# Fitting a minibinder to a HEPN domain-containing protein

A tryptophan, with its broad indole ring, sits in a loop near the start of our target, a HEPN domain-containing protein from Actinomycetes. That loop joins neighbouring helices to form the site for a 63-residue minibinder. All structures and binding changes here come from computation, not from measurement.

Target: MSEGRWPVGESELQNLIDEGELEEVEPSSEHAELLMRQAETHLASAPALLPADPPGAFAVLYDAARKSLGAVLAQQGLRATRRNGHRATQEAIEAQLGPNARTVVRPFRALRLRRHDAEYPALDTPEVTVEEAEEALDDARSIVEAMRKFLPNVGPWQG

Starting binder: MELKEYREMYARFIGFFSREERRRIREMLDYIRKHPDSPPAAFKRIILEQMFAEAEAKEAAAQ

Modelled complex:
Amino acid sequence: MSEGRWPVGESELQNLIDEGELEEVEPSSEHAELLMRQAETHLASAPALLPADPPGAFAVLYDAARKSLGAVLAQQGLRATRRNGHRATQEAIEAQLGPNARTVVRPFRALRLRRHDAEYPALDTPEVTVEEAEEALDDARSIVEAMRKFLPNVGPWQG
Amino acid sequence: MELKEYREMYARFIGFFSREERRRIREMLDYIRKHPDSPPAAFKRIILEQMFAEAEAKEAAAQ
Repeated sequence: MSEGRWPVGESELQNLIDEGELEEVEPSSEHAELLMRQAETHLASAPALLPADPPGAFAVLYDAARKSLGAVLAQQGLRATRRNGHRATQEAIEAQLGPNARTVVRPFRALRLRRHDAEYPALDTPEVTVEEAEEALDDARSIVEAMRKFLPNVGPWQG
Repeated sequence: MELKEYREMYARFIGFFSREERRRIREMLDYIRKHPDSPPAAFKRIILEQMFAEAEAKEAAAQ
């Protein structure tokens, strides 16, 4: 078995590419590092927003988590597109990491679905609370830190 | 860390893990055994080490 080769997920990722939800790009550790640093900057910024603007803090925290996953994609030569790209990012990571991706996939999915509510507020949709933003901070920090440690172990999606 | 070391850490800290956590640890160890050089195995090592570090901190606080 080749070092760094992904054992599963190739057909699922190919489907996402074929549907236009992911696109192939030149694998770039430089781009991956840019995204990771932006994610870490977002994490660092969010606590200052949290007391006064929980929905804003939530959005920043979601972007931190999303960009850290995006860094893992960039290292593989992939990029999410505007066609359902946030969901495609989640689905790609889930397909590649399998059943024990739960510590990343479940909290990211929860952030993503709640982020939609925060971005498109409605009178019958409760605003993001301080408690929700605090939970999002814990979740985003955990995701970003795990992705930072994981990144050096990531190679091209087709090996 | 080698698979043997992870199994030793698991045995040492088993009392600090819930039933669900134990199941997840066993699944991760099995995956690492089968696919030791794969990116998902590297991810699972990161998660296992985090869980064991948390268990070690709980053990230290209990003394």

The tryptophan is target W6, and P39 and P40 of binder helix 3 rest against it. Further along that helix, F43 and I46 meet target F150, while binder helix 2 passes target N100 and R102. Each variant is built on the running best and compared with it, beginning with the starting binder.

## 1. E20L/R24E

Think of E20L/R24E as a large downgrade to predicted binding. In binder helix 2, E20 forms a salt bridge with target R102, while R24 holds a like charge near that arginine. Leucine cannot keep the bridge, although glutamate at 24 should ease the repulsion. The variant has no reliable modelled placement, so the two effects cannot be separated. Neither edit is kept.

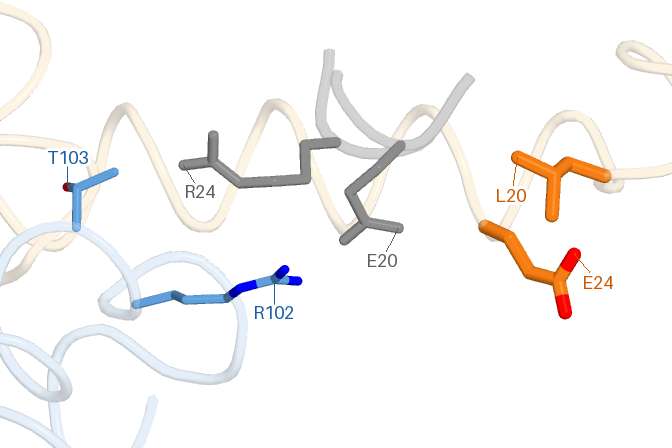
E20L/R24E laid onto the earlier design's pose near target R102 and T103, with old side chains in gray, new ones in orange and target residues in blue. Throughout, dashed lines are the polar contacts of just the one model drawn; the text counts only contacts that most of the models share.

## 2. Y31V/P39V

Once Y31V/P39V is in place, the binder is predicted to bind far more loosely. Y31 in helix 2 only grazes target P7, but P39 nestles against target G4, R5, W6 and F150. With both valines, the binding position becomes uncertain. Losing the rigid proline ring is a plausible cause, though the tyrosine may matter too. The starting binder stays.

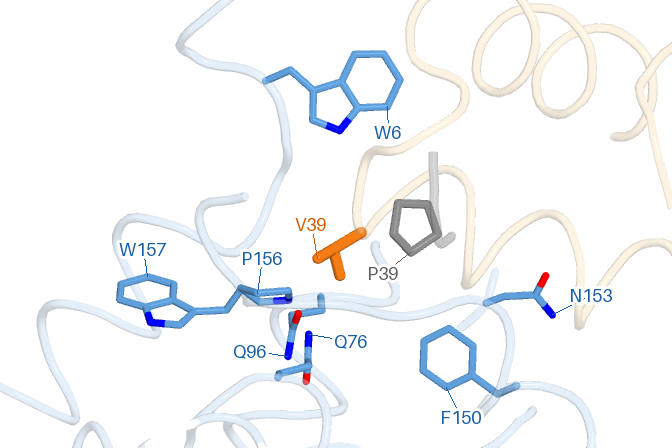
P39V, with target residues including W6, F150 and N153.

## 3. R23W/I46D

Note on R23W/I46D: predicted binding drops sharply. Tryptophan removes a positive charge from helix 2 near target R102, while aspartate replaces an isoleucine lying against target K149 and F150. No dependable pose results. Burying a carboxylate beside phenylalanine is probably costly, but the bulky tryptophan could also contribute. Both edits are dropped.

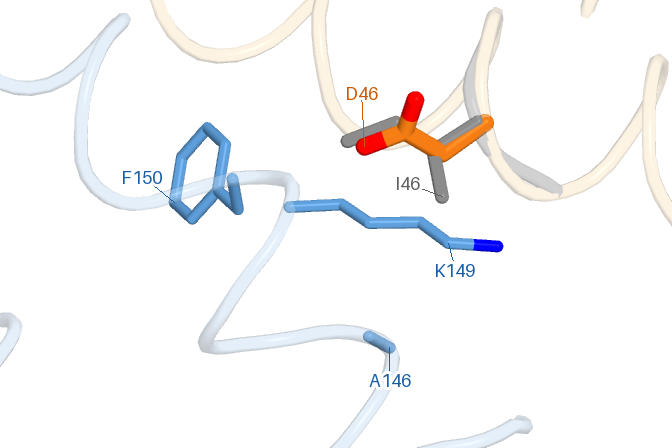
I46D overlaid on the earlier design's pose, beside target A146, K149 and F150.

## 4. S38T

Think of S38T as a roughly neutral edit for predicted binding. In the binder loop before helix 3, serine rests on target P7. Threonine, larger by a methyl group, just brushes target R5 instead, and binder D37 loses its backbone hydrogen bond to target G4. These loop contacts appear to tolerate some change. The running best keeps serine.

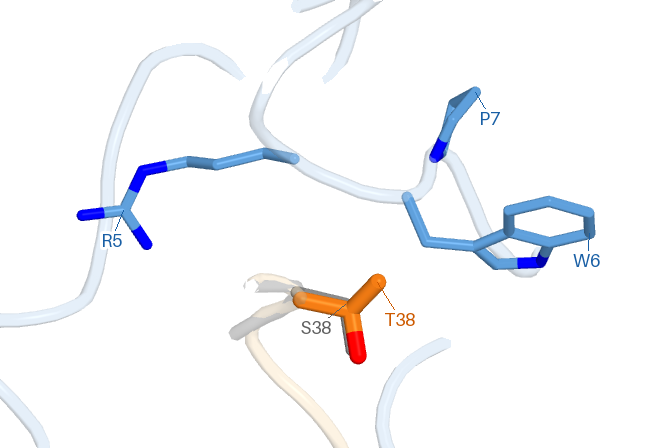
S38T beside target R5, W6 and P7.

## 5. R24D

Once R24D is in place, the binder is predicted to bind more tightly. The old arginine in helix 2 sits near target R102, whereas aspartate makes no lasting contact with the target. The likely benefit is relief from repulsion: an edit can help without forming a new bond. R24D enters the running best.

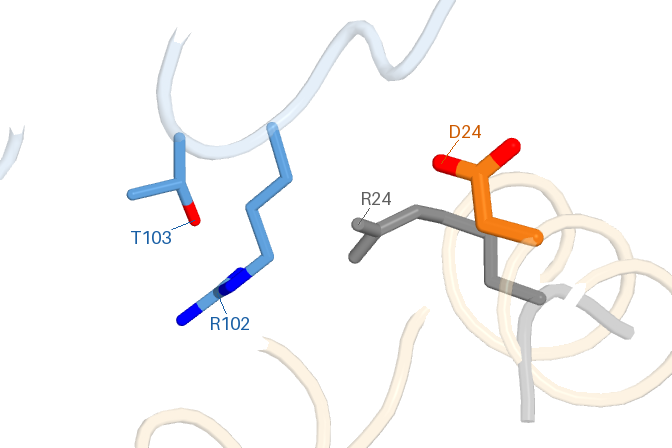
R24D near target R102 and T103.

## 6. P39W/A42F

Note on P39W/A42F: computed binding falls steeply. Both original residues in helix 3 are compact, with P39 fitted against target G4, R5, W6 and F150, and A42 against target N153. The aromatic replacements leave the binder without a convincing placement. Crowding is a reasonable explanation, though we cannot assign it to either ring. The pair is set aside.

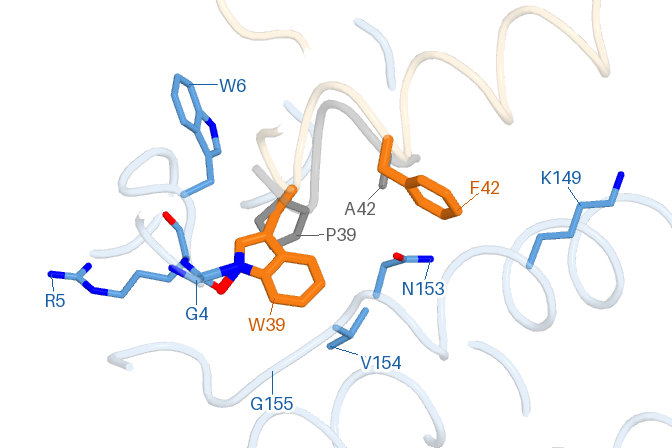
P39W/A42F among target residues including G4, R5, W6, K149 and N153.

## 7. P39E

Think of P39E as a downgrade to predicted binding. Glutamate forms a salt bridge with target R5, touches N153 and hydrogen-bonds to the backbones of G4 and G155. However, proline's contacts with target W6 and F150 vanish, and binder P40 leaves target L97. The new polar bonds apparently do not repay the lost nonpolar packing. Proline stays.

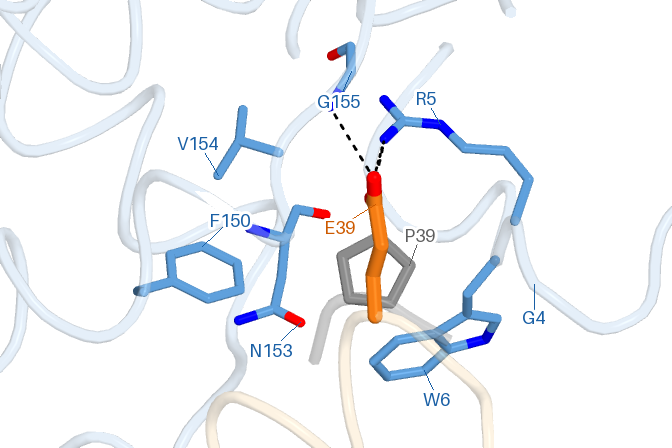
P39E with target G4, R5, W6, F150, N153 and G155.

## 8. M28R/E54Q

Once M28R/E54Q is introduced, the binder is expected to hold the target far more loosely. M28 in helix 2 lies against target N100, while E54 in helix 3 has no regular partner on the target. The variant's position is unresolved. An added positive charge near target R102 may be unwelcome, but neither edit is tested alone, and neither is carried forward.

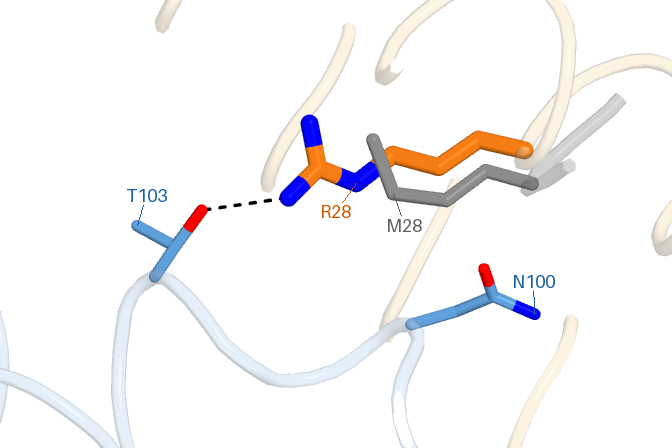
M28R beside target N100 and T103.

## 9. F43Y

Note on F43Y: predicted binding goes down by a wide margin. F43 in helix 3 occupies a hydrophobic pocket lined by target L97, V104, M147 and F150. Tyrosine adds only a hydroxyl, yet the binder can no longer be placed with confidence. The pocket probably lacks either room or a hydrogen-bond partner for that group. Phenylalanine is retained.

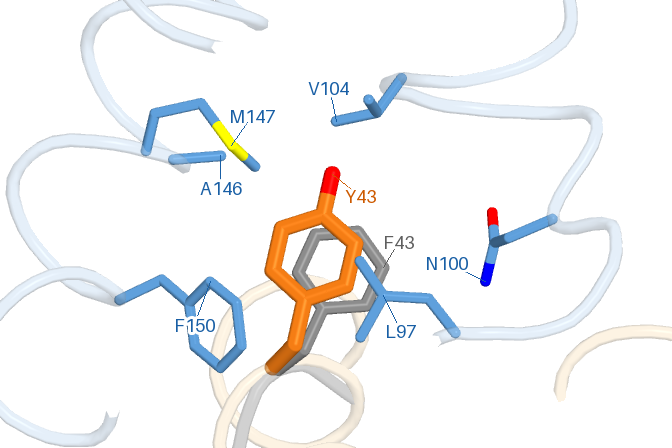
F43Y overlaid on the earlier design's pose, among target L97, N100, V104, A146, M147 and F150.

## 10. E21K

Think of E21K as a step down in predicted binding. Neither side chain at this helix 2 position keeps contact with the target. Elsewhere, binder D37 and P39 lose touch with target G4, and binder Q50 gains a hydrogen bond to target S142. Direct contacts do not explain the result, though longer-range repulsion from the target's arginines might. E21 stays.

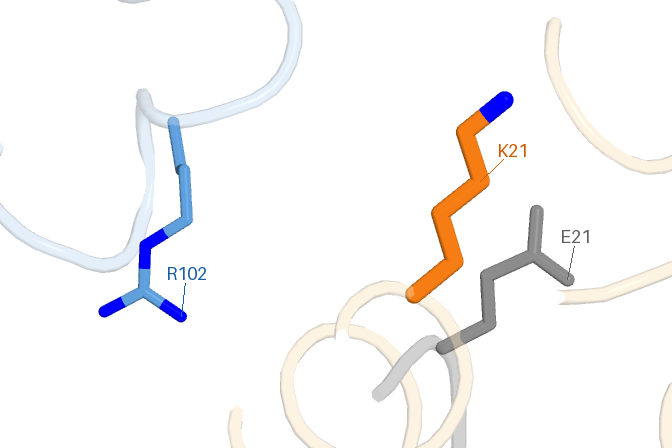
E21K shown with target R102.

## 11. K44A

Once K44A is in place, the binder is predicted to bind far more tightly. Lysine in helix 3 hydrogen-bonds to the backbone of target L97, whereas alanine sits against target N100. Helix 2 also gains contacts: E20 packs against target R106, D24 forms a salt bridge with R106, and E27 forms one with target R102.

Removing a long, positive side chain may let the binder seat better, outweighing the loss of both lysine's hydrogen bond and the one from binder D37 to target G4. The running best now carries R24D/K44A.

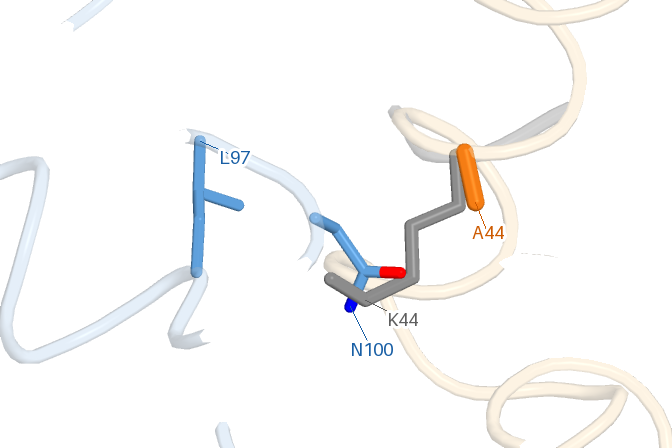
K44A beside target L97 and N100.

## 12. I46H

Note on I46H: modelled binding weakens greatly. Isoleucine in helix 3 covers target A146, K149 and F150. Histidine keeps the latter two and hydrogen-bonds to target N153, but gives up A146. Binder S38 and P39 also lose contacts with the target loop. A flat, polar ring seems a poor substitute for a branched hydrocarbon here, and I46 remains.

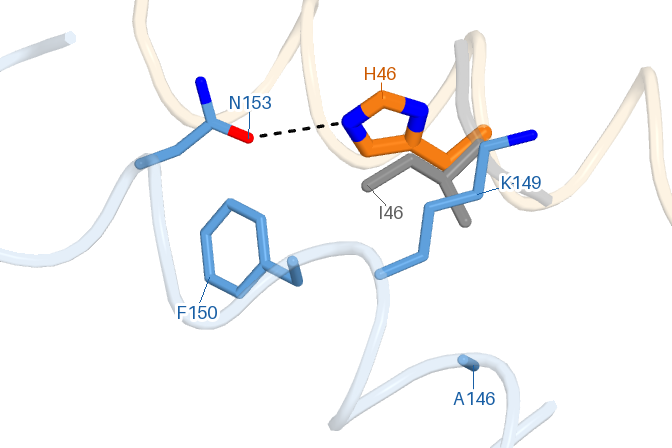
I46H with target A146, K149, F150 and N153.

## 13. D24Y/E54I

Think of D24Y/E54I as a downgrade to computed binding. D24 touches target T103 and pairs with the charge of R106. Tyrosine spreads across target N100, R102 and T103 and adds hydrogen bonds, but the salt bridge goes, as does binder E20's packing against R106. Position 54 has no steady partner either way. Lost charge pairing is the likelier cause, though E54I cannot be excluded. Neither edit is kept.

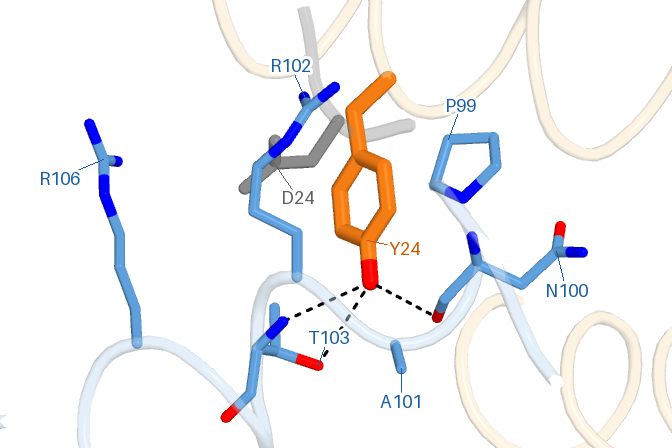
D24Y among target residues including N100, R102, T103 and R106.

## 14. Y31I

Once Y31I is made, the binder is predicted to bind more loosely. In the running best, this helix 2 tyrosine lies across target P99 and N100, while isoleucine scarcely reaches N100. Binder A44 also leaves N100, and D24 switches its salt bridge from target R106 to R102. The ring's reach may help hold the binder in position. Y31 stays.

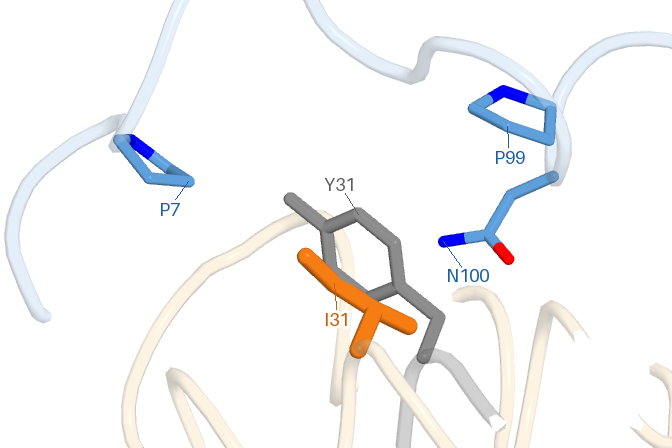
Y31I near target P7, P99 and N100.

## 15. I46K/I47S

Note on I46K/I47S: predicted binding falls a long way. In helix 3, I46 contacts target A146, K149 and F150, and I47 contacts target T103. With a charged residue and a small polar one in their places, no trustworthy pose emerges. Lost hydrophobic packing would fit the other variants at 46, although each edit's share is unknown. Both isoleucines are retained.

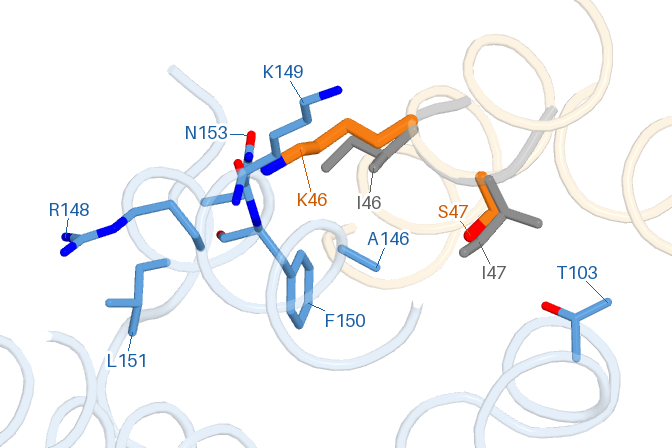
I46K/I47S overlaid on the earlier design's pose, with target residues including T103, A146, K149 and F150.

## 16. E20D

Think of E20D as about neutral for predicted binding. Glutamate in helix 2 lies against target R106 and forms a salt bridge with it, while the shorter aspartate makes no persistent contact. Keeping a negative charge nearby may be enough, especially as binder D24 still pairs with R106. The running best keeps E20.

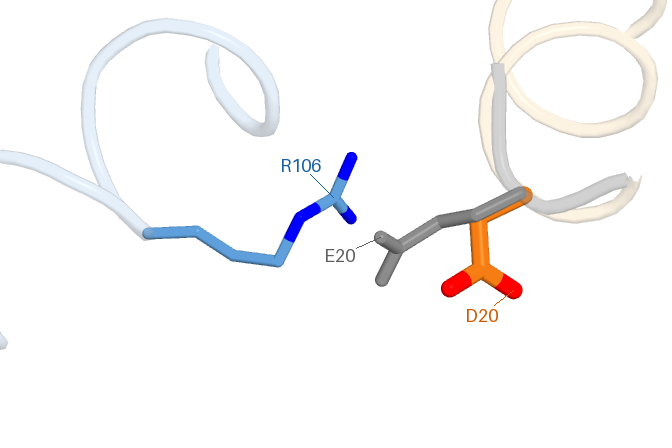
E20D shown with target R106.

## 17. S38T/E54K

Once S38T/E54K is in place, the binder is expected to bind more tightly. Threonine in the loop preserves serine's contact with target P7. In helix 3, lysine hydrogen-bonds to target S142, where glutamate had no stable partner, and binder Q50 also engages S142. Binder R23 no longer sits close to target R102.

The new contacts and the earlier neutral result for S38T point toward E54K, but that test used a different running best, so the credit is uncertain. Both edits are carried forward.

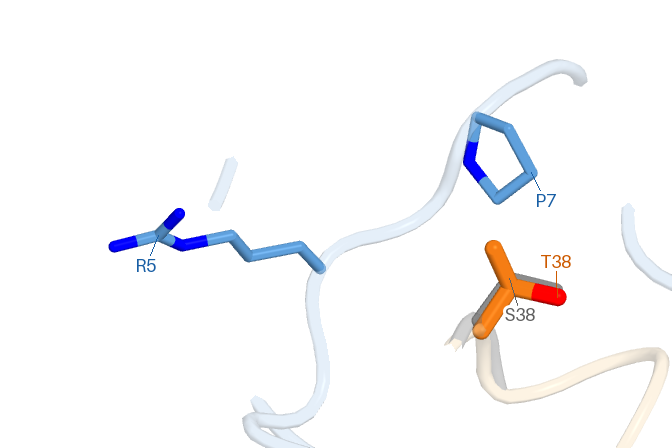
S38T beside target R5 and P7.

## 18. P40W

Note on P40W: computed binding goes down sharply. Proline near the start of helix 3 fits against target P7 and L97. Tryptophan touches target W6 and L97 and makes hydrogen bonds with Q96 and N100. Its neighbours, however, lose contacts: binder T38 leaves target P7, and P39 leaves target R5 and F150. The large ring probably displaces this closely fitted corner. P40 stays.

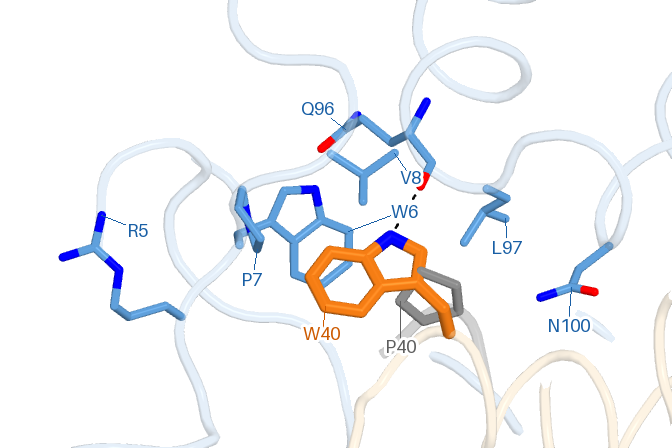
P40W among target residues including W6, P7, Q96, L97 and N100.

## The overall best

Variant 17, which carries R24D/S38T/K44A/E54K, is the overall best. Its modelled interface is confident, and its predicted binding is far better than that of the starting binder.

Final binder: MELKEYREMYARFIGFFSREERRDIREMLDYIRKHPDTPPAAFARIILEQMFAKAEAKEAAAQ

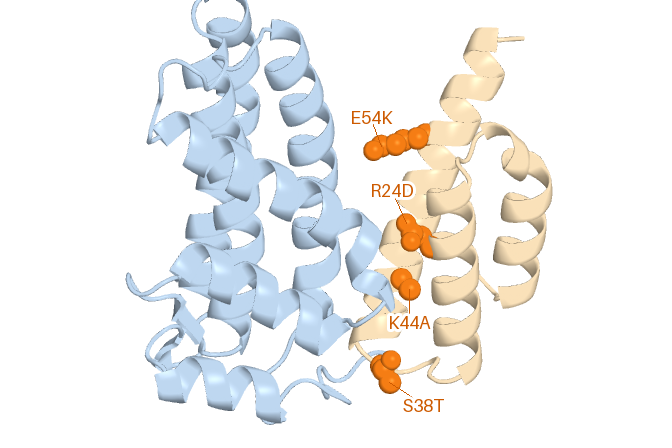
The whole final complex, with the target in pale blue, the binder in pale orange and the side chains that differ from the start as orange spheres.

## What this target wants from a binder

The predictions favor a closely fitted, nonpolar face on binder helix 3. Prolines at 39 and 40 meet the target loop around W6, phenylalanine at 43 fills the pocket of target L97, V104, M147 and F150, and isoleucine at 46 covers target A146, K149 and F150. At 44, a small alanine against target N100 is strongly preferred to lysine. Further along, binder I47 and M51 rest on target T103, and the polar Q50 and K54 reach target S142.

On helix 2, the predictions favor acidic side chains facing target R102 and R106: aspartate at 24, glutamate at 27 and either acid at 20. Beside them, binder M28 and the aromatic Y31 cover target N100.

They disfavor positive charge at binder 21, 24 or 44, a hydroxyl on the ring at 43, polar or charged residues at 46, and the tested replacements for either proline. Here, extra hydrogen bonds tend not to improve predicted binding when they come at the expense of snug nonpolar packing.